Editing a nanobody against a UPF0033 protein

A surface that mixes exposed leucines with lysines, arginines and glutamates poses an awkward problem: a binder must cover the nonpolar side chains without stranding the charges away from water or a partner. This nanobody faced such a site on a UPF0033 domain-containing protein from Hyphomicrobiales. All structures were computed rather than measured, and each verdict on binding is a prediction drawn from a modelled interface.

The target sequence was: MENHRQLISDQENTPVYDLRGLKCPLPVLKTRNRLEKMASGALLWVEATDPLSGIDLPHFCVQEGHSLIAQEREGTLHRFLIRRK

The starting nanobody was: DVQLVESGGGLVQPGGSLRLSCAASGFTINDYIMGWFRQAPGKEREFIGAIMPRSDLKYYAVSEKGRFTISRDNSKNTLYLQMNSLRPEDTAVYYCAAIGDDPDSPSGLEDIYWGQGTLVTVSS

In silico complex, binder last:
Amino acid sequence: MENHRQLISDQENTPVYDLRGLKCPLPVLKTRNRLEKMASGALLWVEATDPLSGIDLPHFCVQEGHSLIAQEREGTLHRFLIRRK
Amino acid sequence: DVQLVESGGGLVQPGGSLRLSCAASGFTINDYIMGWFRQAPGKEREFIGAIMPRSDLKYYAVSEKGRFTISRDNSKNTLYLQMNSLRPEDTAVYYCAAIGDDPDSPSGLEDIYWGQGTLVTVSS
């Protein structure tokens, strides 16, 4: 199968961290704390509904050296696929 | 058993200062994100600030920057909130929170533990 299909399958099998309803800065703080407990290279989906998450989580990834693999938005729901450094 | 007990609330004049304490038992506060929240009458509970586990890294709500200071005394297992230049709009019940992370849990919503709150009233 194509590499594109394998990437989509990896995204679907990745653990999801549900932070919906939490307001800035809690989604970033909790994501930072969760990522520190994960192995380097591991993937995490983070779900948040605070509008500021669309700015704060990408910024956090850049500052800390994590990779933001994908970002999705459906209405107020933001989903971030993060690879731990 | 996890327990958080806030104290130090009371009546204070505008422009005054107050220090709140949050004594924790049943866990080590240095292992948790420790935070302060408040709830004014008729409003939703709002974030004030937090301090990260095992570090001096602190985060504050934009509206409170410069007036409030969070600190932690690990020897007393106690979290503090120093509030300066108090205004009538700071009147609220203030809550201490321990924000955990169960790595086996897919939800970050179920691991927040709250104290009972302490009332701060700012009025002449």
């Amino acid at each position: 199968m194509e590499n594109h299909r394998q990437l989509i399958s990896d995204q679907e099998n990745t653990p999801v961290y549900d932070l919906r309803g939490l307001k800035c800065p809690l989604p970033v703080l909790k994501t930072r704390n969760r990522l520190e407990k994960m192995a380097s290279g591991a993937l995490l989906w983070v779900e948040a509904t605070d509008p500021l998450s669309g700015i704060d989580l990408p910024h956090f990834c850049v500052q800390e050296g994590h990779s933001l693999i994908a970002q999705e938005r459906e209405g107020t729901l933001h989903r971030f696929l993060i690879r731990r450094k | 058993d996890v327990q958080l007990v806030e104290s130090g609330g009371g009546l204070v004049q505008p422009g005054g200062s107050l220090r709140l304490s949050c004594a924790a038992s049943g866990f080590t506060i240095n292992d948790y994100i420790m935070g302060w929240f408040r709830q004014a009458p008729g409003k939703e509970r709002e974030f004030i600030g937090a301090i990260m586990p095992r570090s001096d890294l602190k985060y504050y709500a934009v509206s409170e920057k410069g007036r409030f200071t969070i600190s932690r005394d690990n020897s007393k297992n106690t979290l503090y909130l120093q509030m300066n230049s108090l205004r009538p709009e700071d009147t609220a019940v203030y809550y201490c929170a321990a924000i955990g992370d169960d790595p086996d849990s897919p939800s970050g919503l179920e691991d927040i533990y709250w104290g009972q709150g302490t009332l701060v009233t700012v009025s002449s």

Numbering is sequential along each chain and follows no antibody scheme. Each round edited the best design so far, called the parent.

Round 1 made P53->T in CDR2 and P106->S in CDR3. With both in place, predicted binding was stronger than for the parent. The binder's P53 had only grazed target N33, whereas threonine, which has a hydroxyl, packed against it and formed a hydrogen bond. Serine kept proline's backbone hydrogen bond to target D18. Position 53 seemed the likelier source of the gain, although the edits came together and other contacts changed too. Both were carried forward.

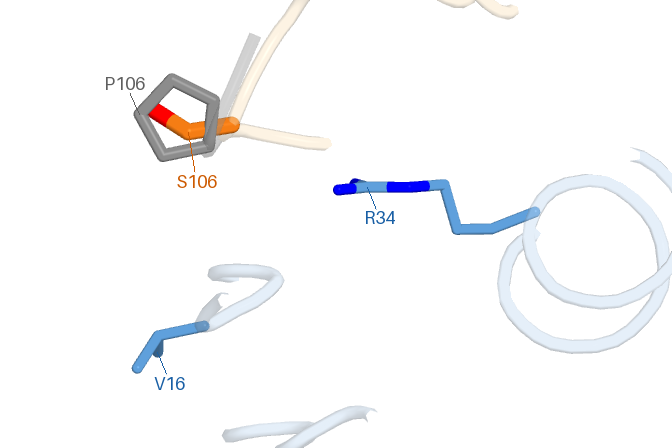
P106->S is shown with target V16 and R34, with the old side chain gray, the new one orange and target residues blue. Each close-up shows one of several predicted models, with close polar atoms joined by dashes; the text counts only contacts that most of the models share.

Round 2 made K58->A in CDR2 and L109->E in CDR3. Relative to the parent, the pair was predicted to favor complex formation. Binder position 58 had no lasting contact before or after, and the glutamate gave up leucine's packing against target L22. The contacts did not explain the gain, though a more negative binder might suit this largely basic site. Both edits were kept.

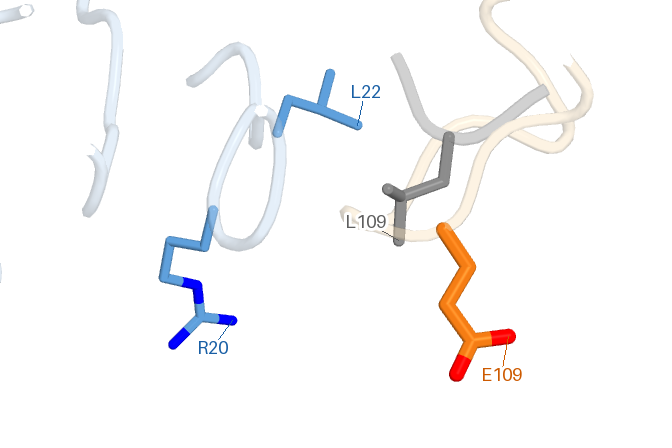
L109->E is shown with target R20 and L22.

Round 3 made T53->N and, in CDR3, I112->Y. Of the parent and this variant, the better predicted binder was the parent, by far. Threonine had hydrogen-bonded to target N33 and K37, while asparagine retained only a bond to N33. Tyrosine lay against target L26 as isoleucine had, but the binder shifted on the target. Either the lost bonds or the bulkier ring could have been responsible.

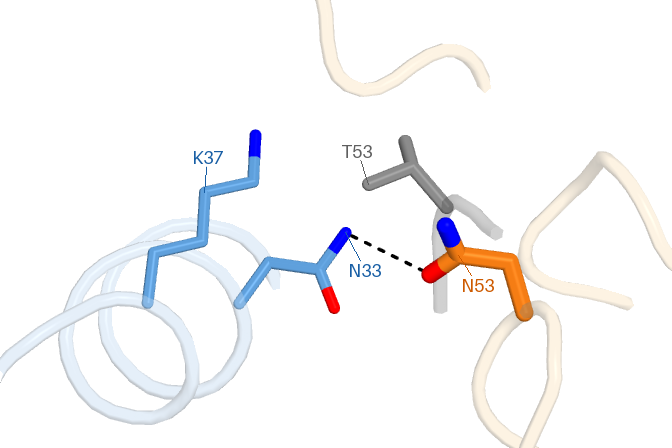
T53->N is shown with target N33 and K37.

Round 4 made M52->Y and Y59->E in CDR2. Once edited, the binder was predicted to bind far more loosely. Methionine had lain across target R32, N33 and E36; its replacement met target L29 and hydrogen-bonded to R32. At binder position 59, a salt bridge to R32 replaced packing against L29 and R32. The binder's T53 also lost a backbone hydrogen bond to target N33, so the new polar contacts apparently failed to repay the disruption. The parent stayed.

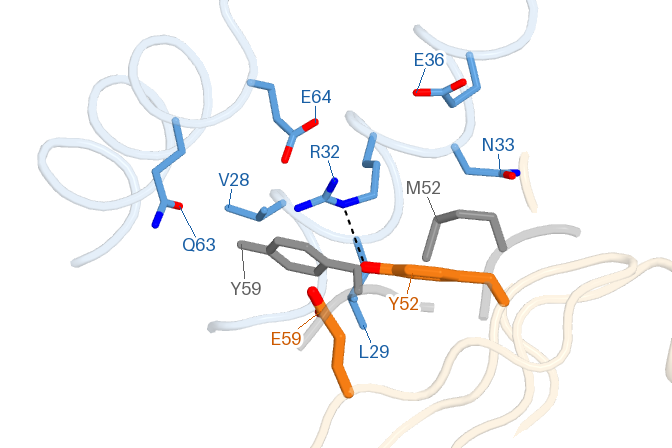
M52->Y and Y59->E are shown with target residues including L29, R32, N33 and E36.

Round 5 made T53->Y and, in CDR3, G100->Y. Per the model, these probably impaired recognition severely. The variant could not be placed reliably, so its contacts were unknown. In the parent, T53 bonded to target N33 and K37, and G100 made a backbone hydrogen bond to target K30. Large rings may not have fitted where the chains came so close.

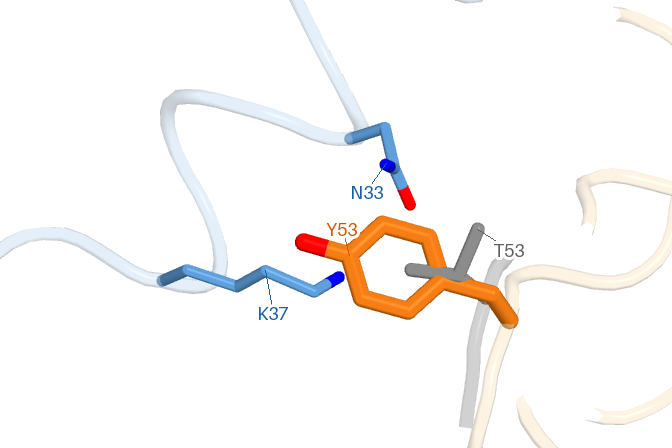
T53->Y is shown with target N33 and K37, the variant overlaid on the parent's pose.

Round 6 made I99->Y and S106->I in CDR3. Edited this way, the binder was expected to bind much less strongly. Tyrosine extended isoleucine's contact with target L26 to P25 and L29. Binder position 106, which had only brushed target D18, now packed against L26 and made a backbone hydrogen bond to K30. But the binder moved, and its I33, F47 and M52 each lost packing. Local gains seemed to come at the expense of the wider fit.

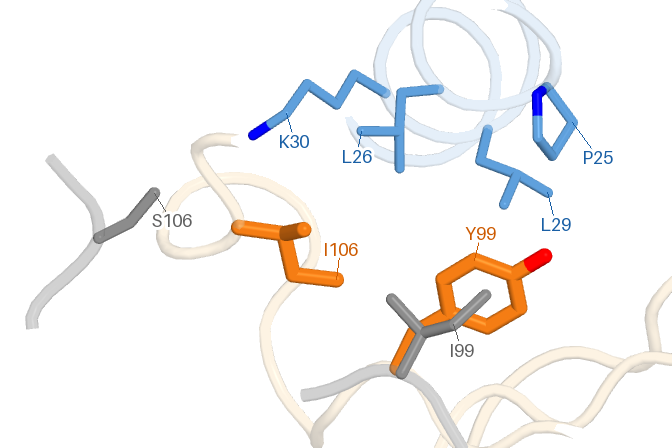
I99->Y and S106->I are shown with target P25, L26, L29 and K30, the parent overlaid on the new pose.

Round 7 made L57->K in CDR2 and G108->A in CDR3. With these in place, modelled binding was stronger than for the parent. Glycine had skimmed the target loop around D18 to L22, and alanine settled against L22, plausibly because its methyl group offered a small nonpolar surface. Binder position 57 held no steady contact either way, while the binder's Y59 gained packing against target E36. Neither edit was tested alone, and both passed into the new parent.

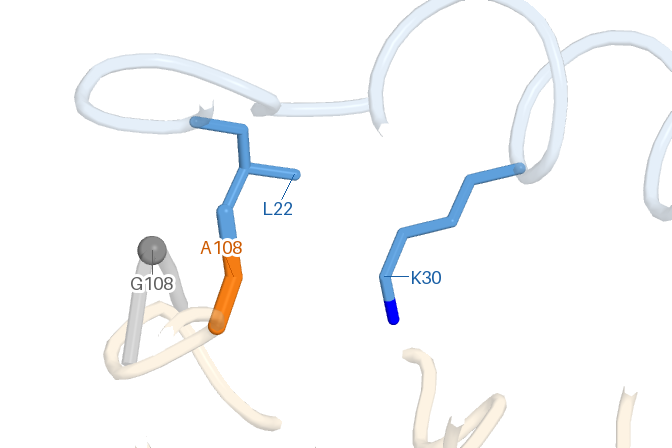
G108->A is shown with target L22 and K30, the earlier binder overlaid on the new pose.

Round 8 made M52->N and Y59->G. Relative to the parent, they seemed to leave predicted complex formation about unchanged. Asparagine kept methionine's contacts with target R32, N33 and E36 and added a hydrogen bond to E36. Glycine surrendered tyrosine's hold on E36 and scarcely reached R32, but the binder's S55 and K57 picked up contacts with E36, perhaps compensating. The parent was retained.

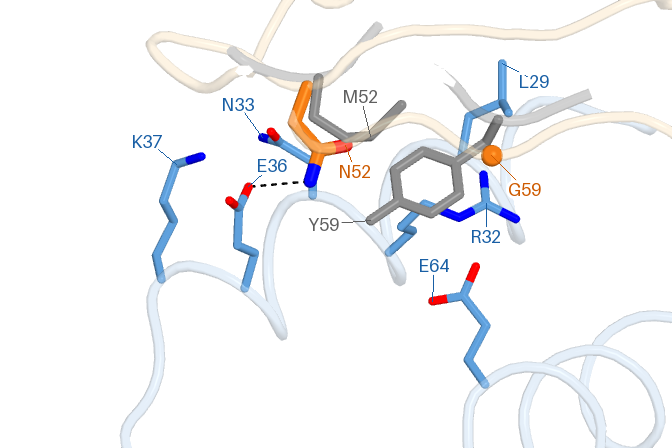
M52->N and Y59->G are shown with target residues including R32, N33 and E36.

Round 9 made I33->N in CDR1, along with E109->W. Of the two designs, the parent was by far the better predicted binder, and the variant found no trustworthy pose. The binder's I33 had packed against target K30 and N33, while its E109 had only lightly touched target L22 and K23. Losing a nonpolar contact or adding a bulky ring could each have unsettled the complex.

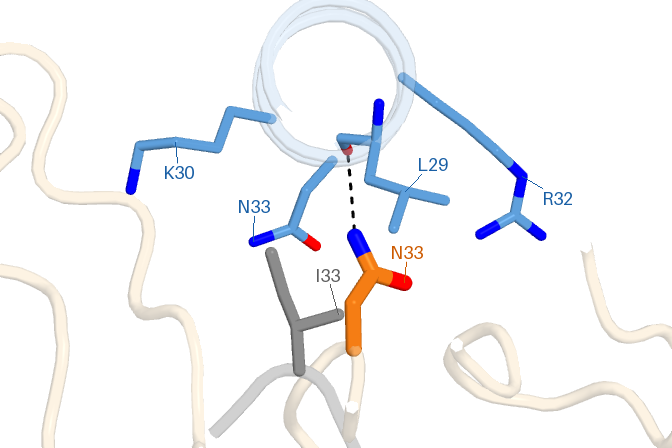
The binder's I33->N is shown with target L29, K30, R32 and N33.

Round 10 made S106->P and E109->L, restoring two starting residues. With them back, the binder was predicted to bind about as before. Serine had been at the fringe of target R20, and glutamate at the fringe of L22 and K23; neither replacement made a lasting contact. This suggested that the two positions mattered little by this stage, although each had been edited in a successful round. The parent kept S106 and E109.

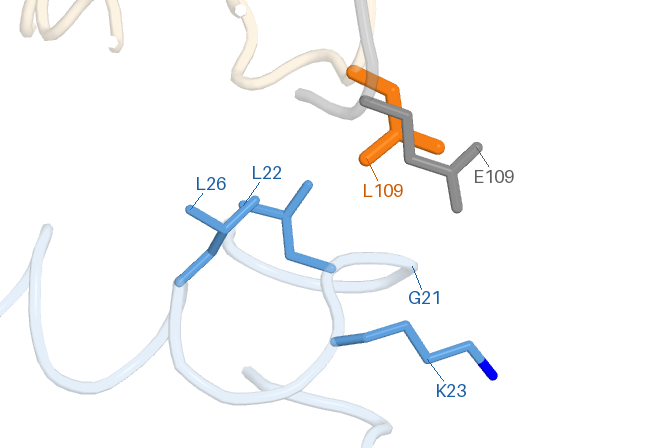
E109->L is shown with target G21, L22, K23 and L26.

Round 11 made Y59->F and, in CDR3, D111->G. Per the model, these probably impaired recognition. Phenylalanine still lay against target R32 but, lacking a hydroxyl, lost the hydrogen bond to target E36. Glycine removed aspartate's salt bridge to target K30. Since round 8 had tolerated losing the tyrosine, the salt bridge was the likelier cost, though that round may have had compensating contacts.

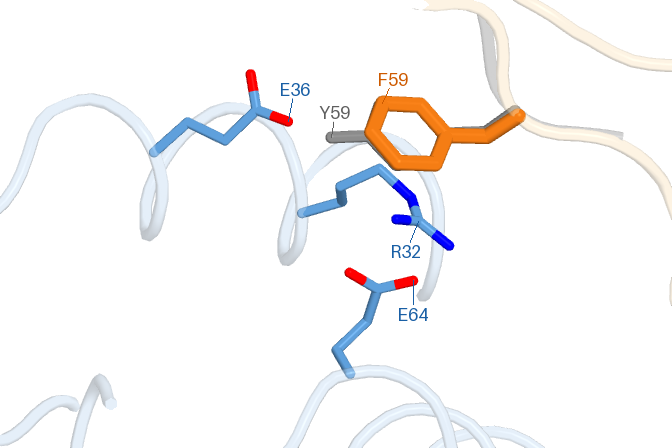
Y59->F is shown with target R32, E36 and E64.

Round 12 made Y59->D and, in CDR3, D101->Q. So edited, the binder was expected to bind less strongly. The new aspartate formed a salt bridge with target R32 but lost tyrosine's bond to E36, and it sat near the negative charges of target E36 and E64. Glutamine kept a hydrogen bond to target Y17 and lost the one to N33. Both repulsion and lost bonds may have contributed.

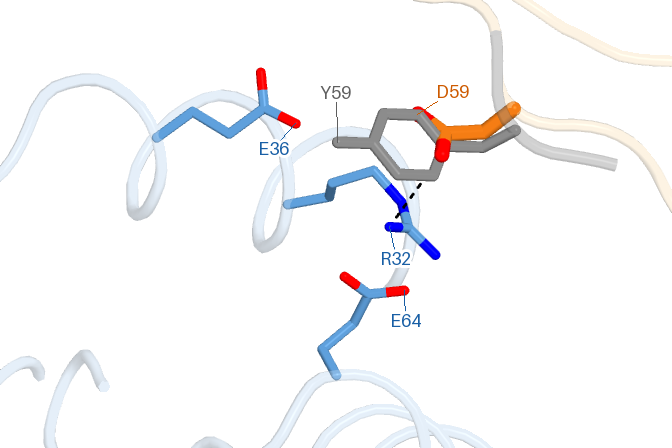
Y59->D is shown with target R32, E36 and E64.

Round 13 made T53->P and E109->L. With both in place, computed binding was weaker than for the parent. Proline, which has neither a hydroxyl nor a backbone NH, still touched target N33 but lost the hydrogen bonds to N33 and K37. Leucine gained packing against target G21 and L22, and the binder shifted. Because E109->L had been tolerated in round 10, losing threonine was the probable cause.

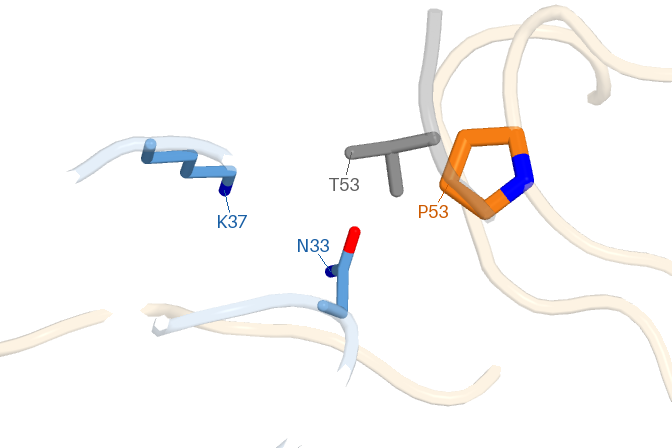
T53->P is shown with target N33 and K37.

Round 14 made T53->P and A108->G. Relative to the parent, these were predicted to disfavor complex formation strongly. Proline again lost threonine's hydrogen bonds, and the pose changed. Glycine traded packing against target L22 for backbone hydrogen bonds to target D18 and K30. The steeper drop than in round 13 hinted that alanine's methyl group was useful.

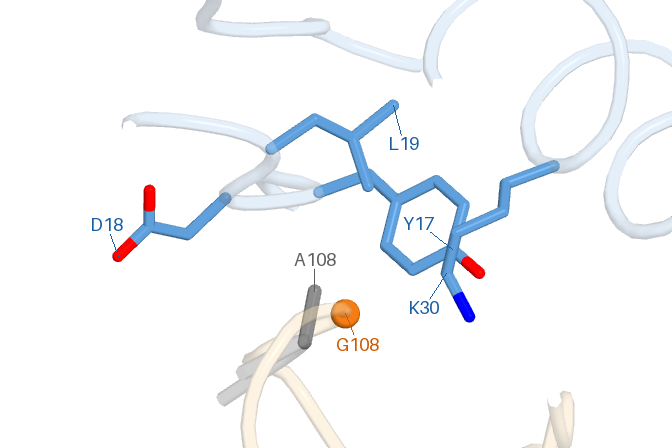
A108->G is shown with target Y17, D18, L19 and K30, the parent overlaid on the new pose.

Round 15 made T53->P and G100->D. Between parent and variant, the better predicted binder was the parent, by a wide margin. Proline kept only packing against target N33, and the binder's M52 and Y59 lost hold of target E36. Aspartate preserved glycine's backbone bond to target K30, so its own contacts did not explain why this variant fared so poorly.

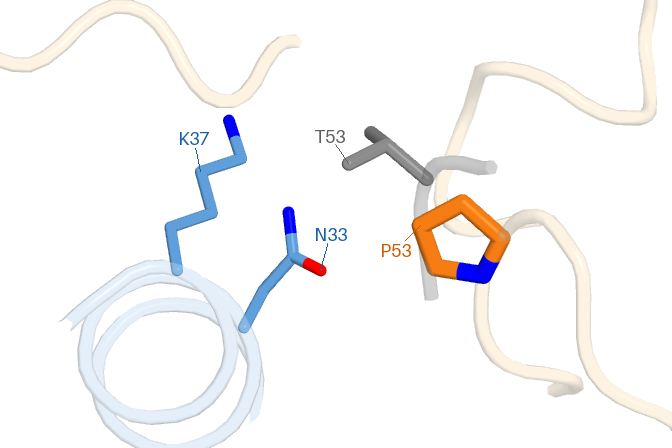
T53->P is shown with target N33 and K37.

Round 16 made A50->G in CDR2, along with I112->V. With both side chains trimmed, the binder was predicted to bind about as before. Glycine lost alanine's contact with target L29, while valine still reached target L26. A little nonpolar bulk seemed dispensable here, and the parent stayed.

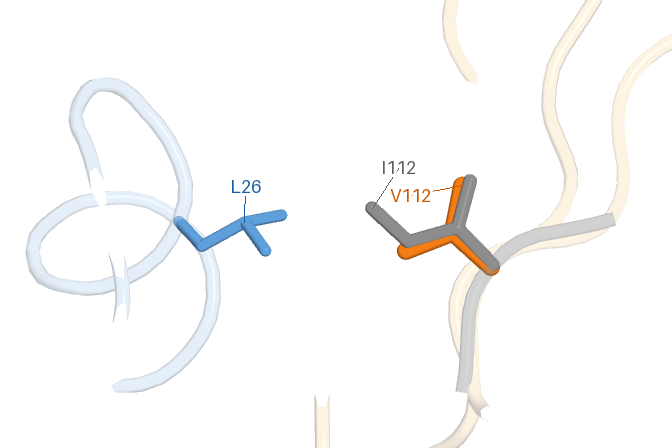
I112->V is shown with target L26.

The best design was therefore the one from round 7, carrying P53->T, L57->K, K58->A, P106->S, G108->A and L109->E. It had a confidently modelled interface and was predicted to bind far better than the starting nanobody.

Its sequence was: DVQLVESGGGLVQPGGSLRLSCAASGFTINDYIMGWFRQAPGKEREFIGAIMTRSDKAYYAVSEKGRFTISRDNSKNTLYLQMNSLRPEDTAVYYCAAIGDDPDSSSAEEDIYWGQGTLVTVSS

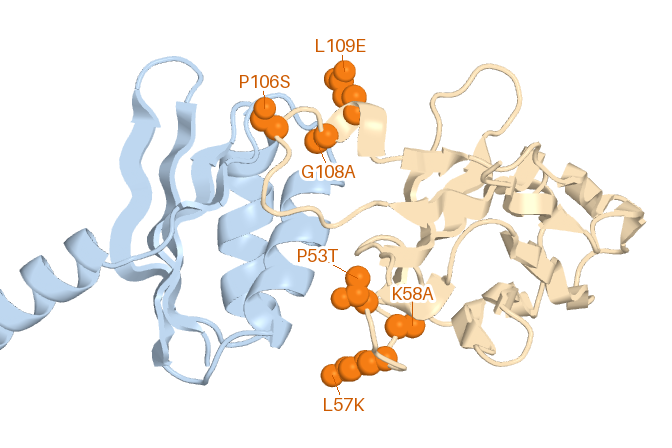
The final complex is shown with the target pale blue, the binder pale orange and side chains that differ from the start as orange spheres.

For this target, the predictions favored a compact hydrogen-bonding residue at binder position 53, with threonine engaging target N33 and K37. Every variant that replaced it fared worse, although each carried a second edit. They also favored keeping the binder's D111 opposite target K30, its D101 near target Y17 and N33, and its I33 and G100 beside target K30. Nonpolar cover came from the binder's F37, F47, I99 and I112 over target P25, L26 and L29, and from its small A108 against target L22.

The binder's M52 and Y59 suited target R32 and E36, though asparagine and glycine together did about as well. The predictions argued against acidic residues at binder position 59, even with a salt bridge to gain. They also discouraged new large aromatic rings, since every pair of edits that put one at position 52, 53, 99, 100, 109 or 112 was predicted to weaken binding greatly.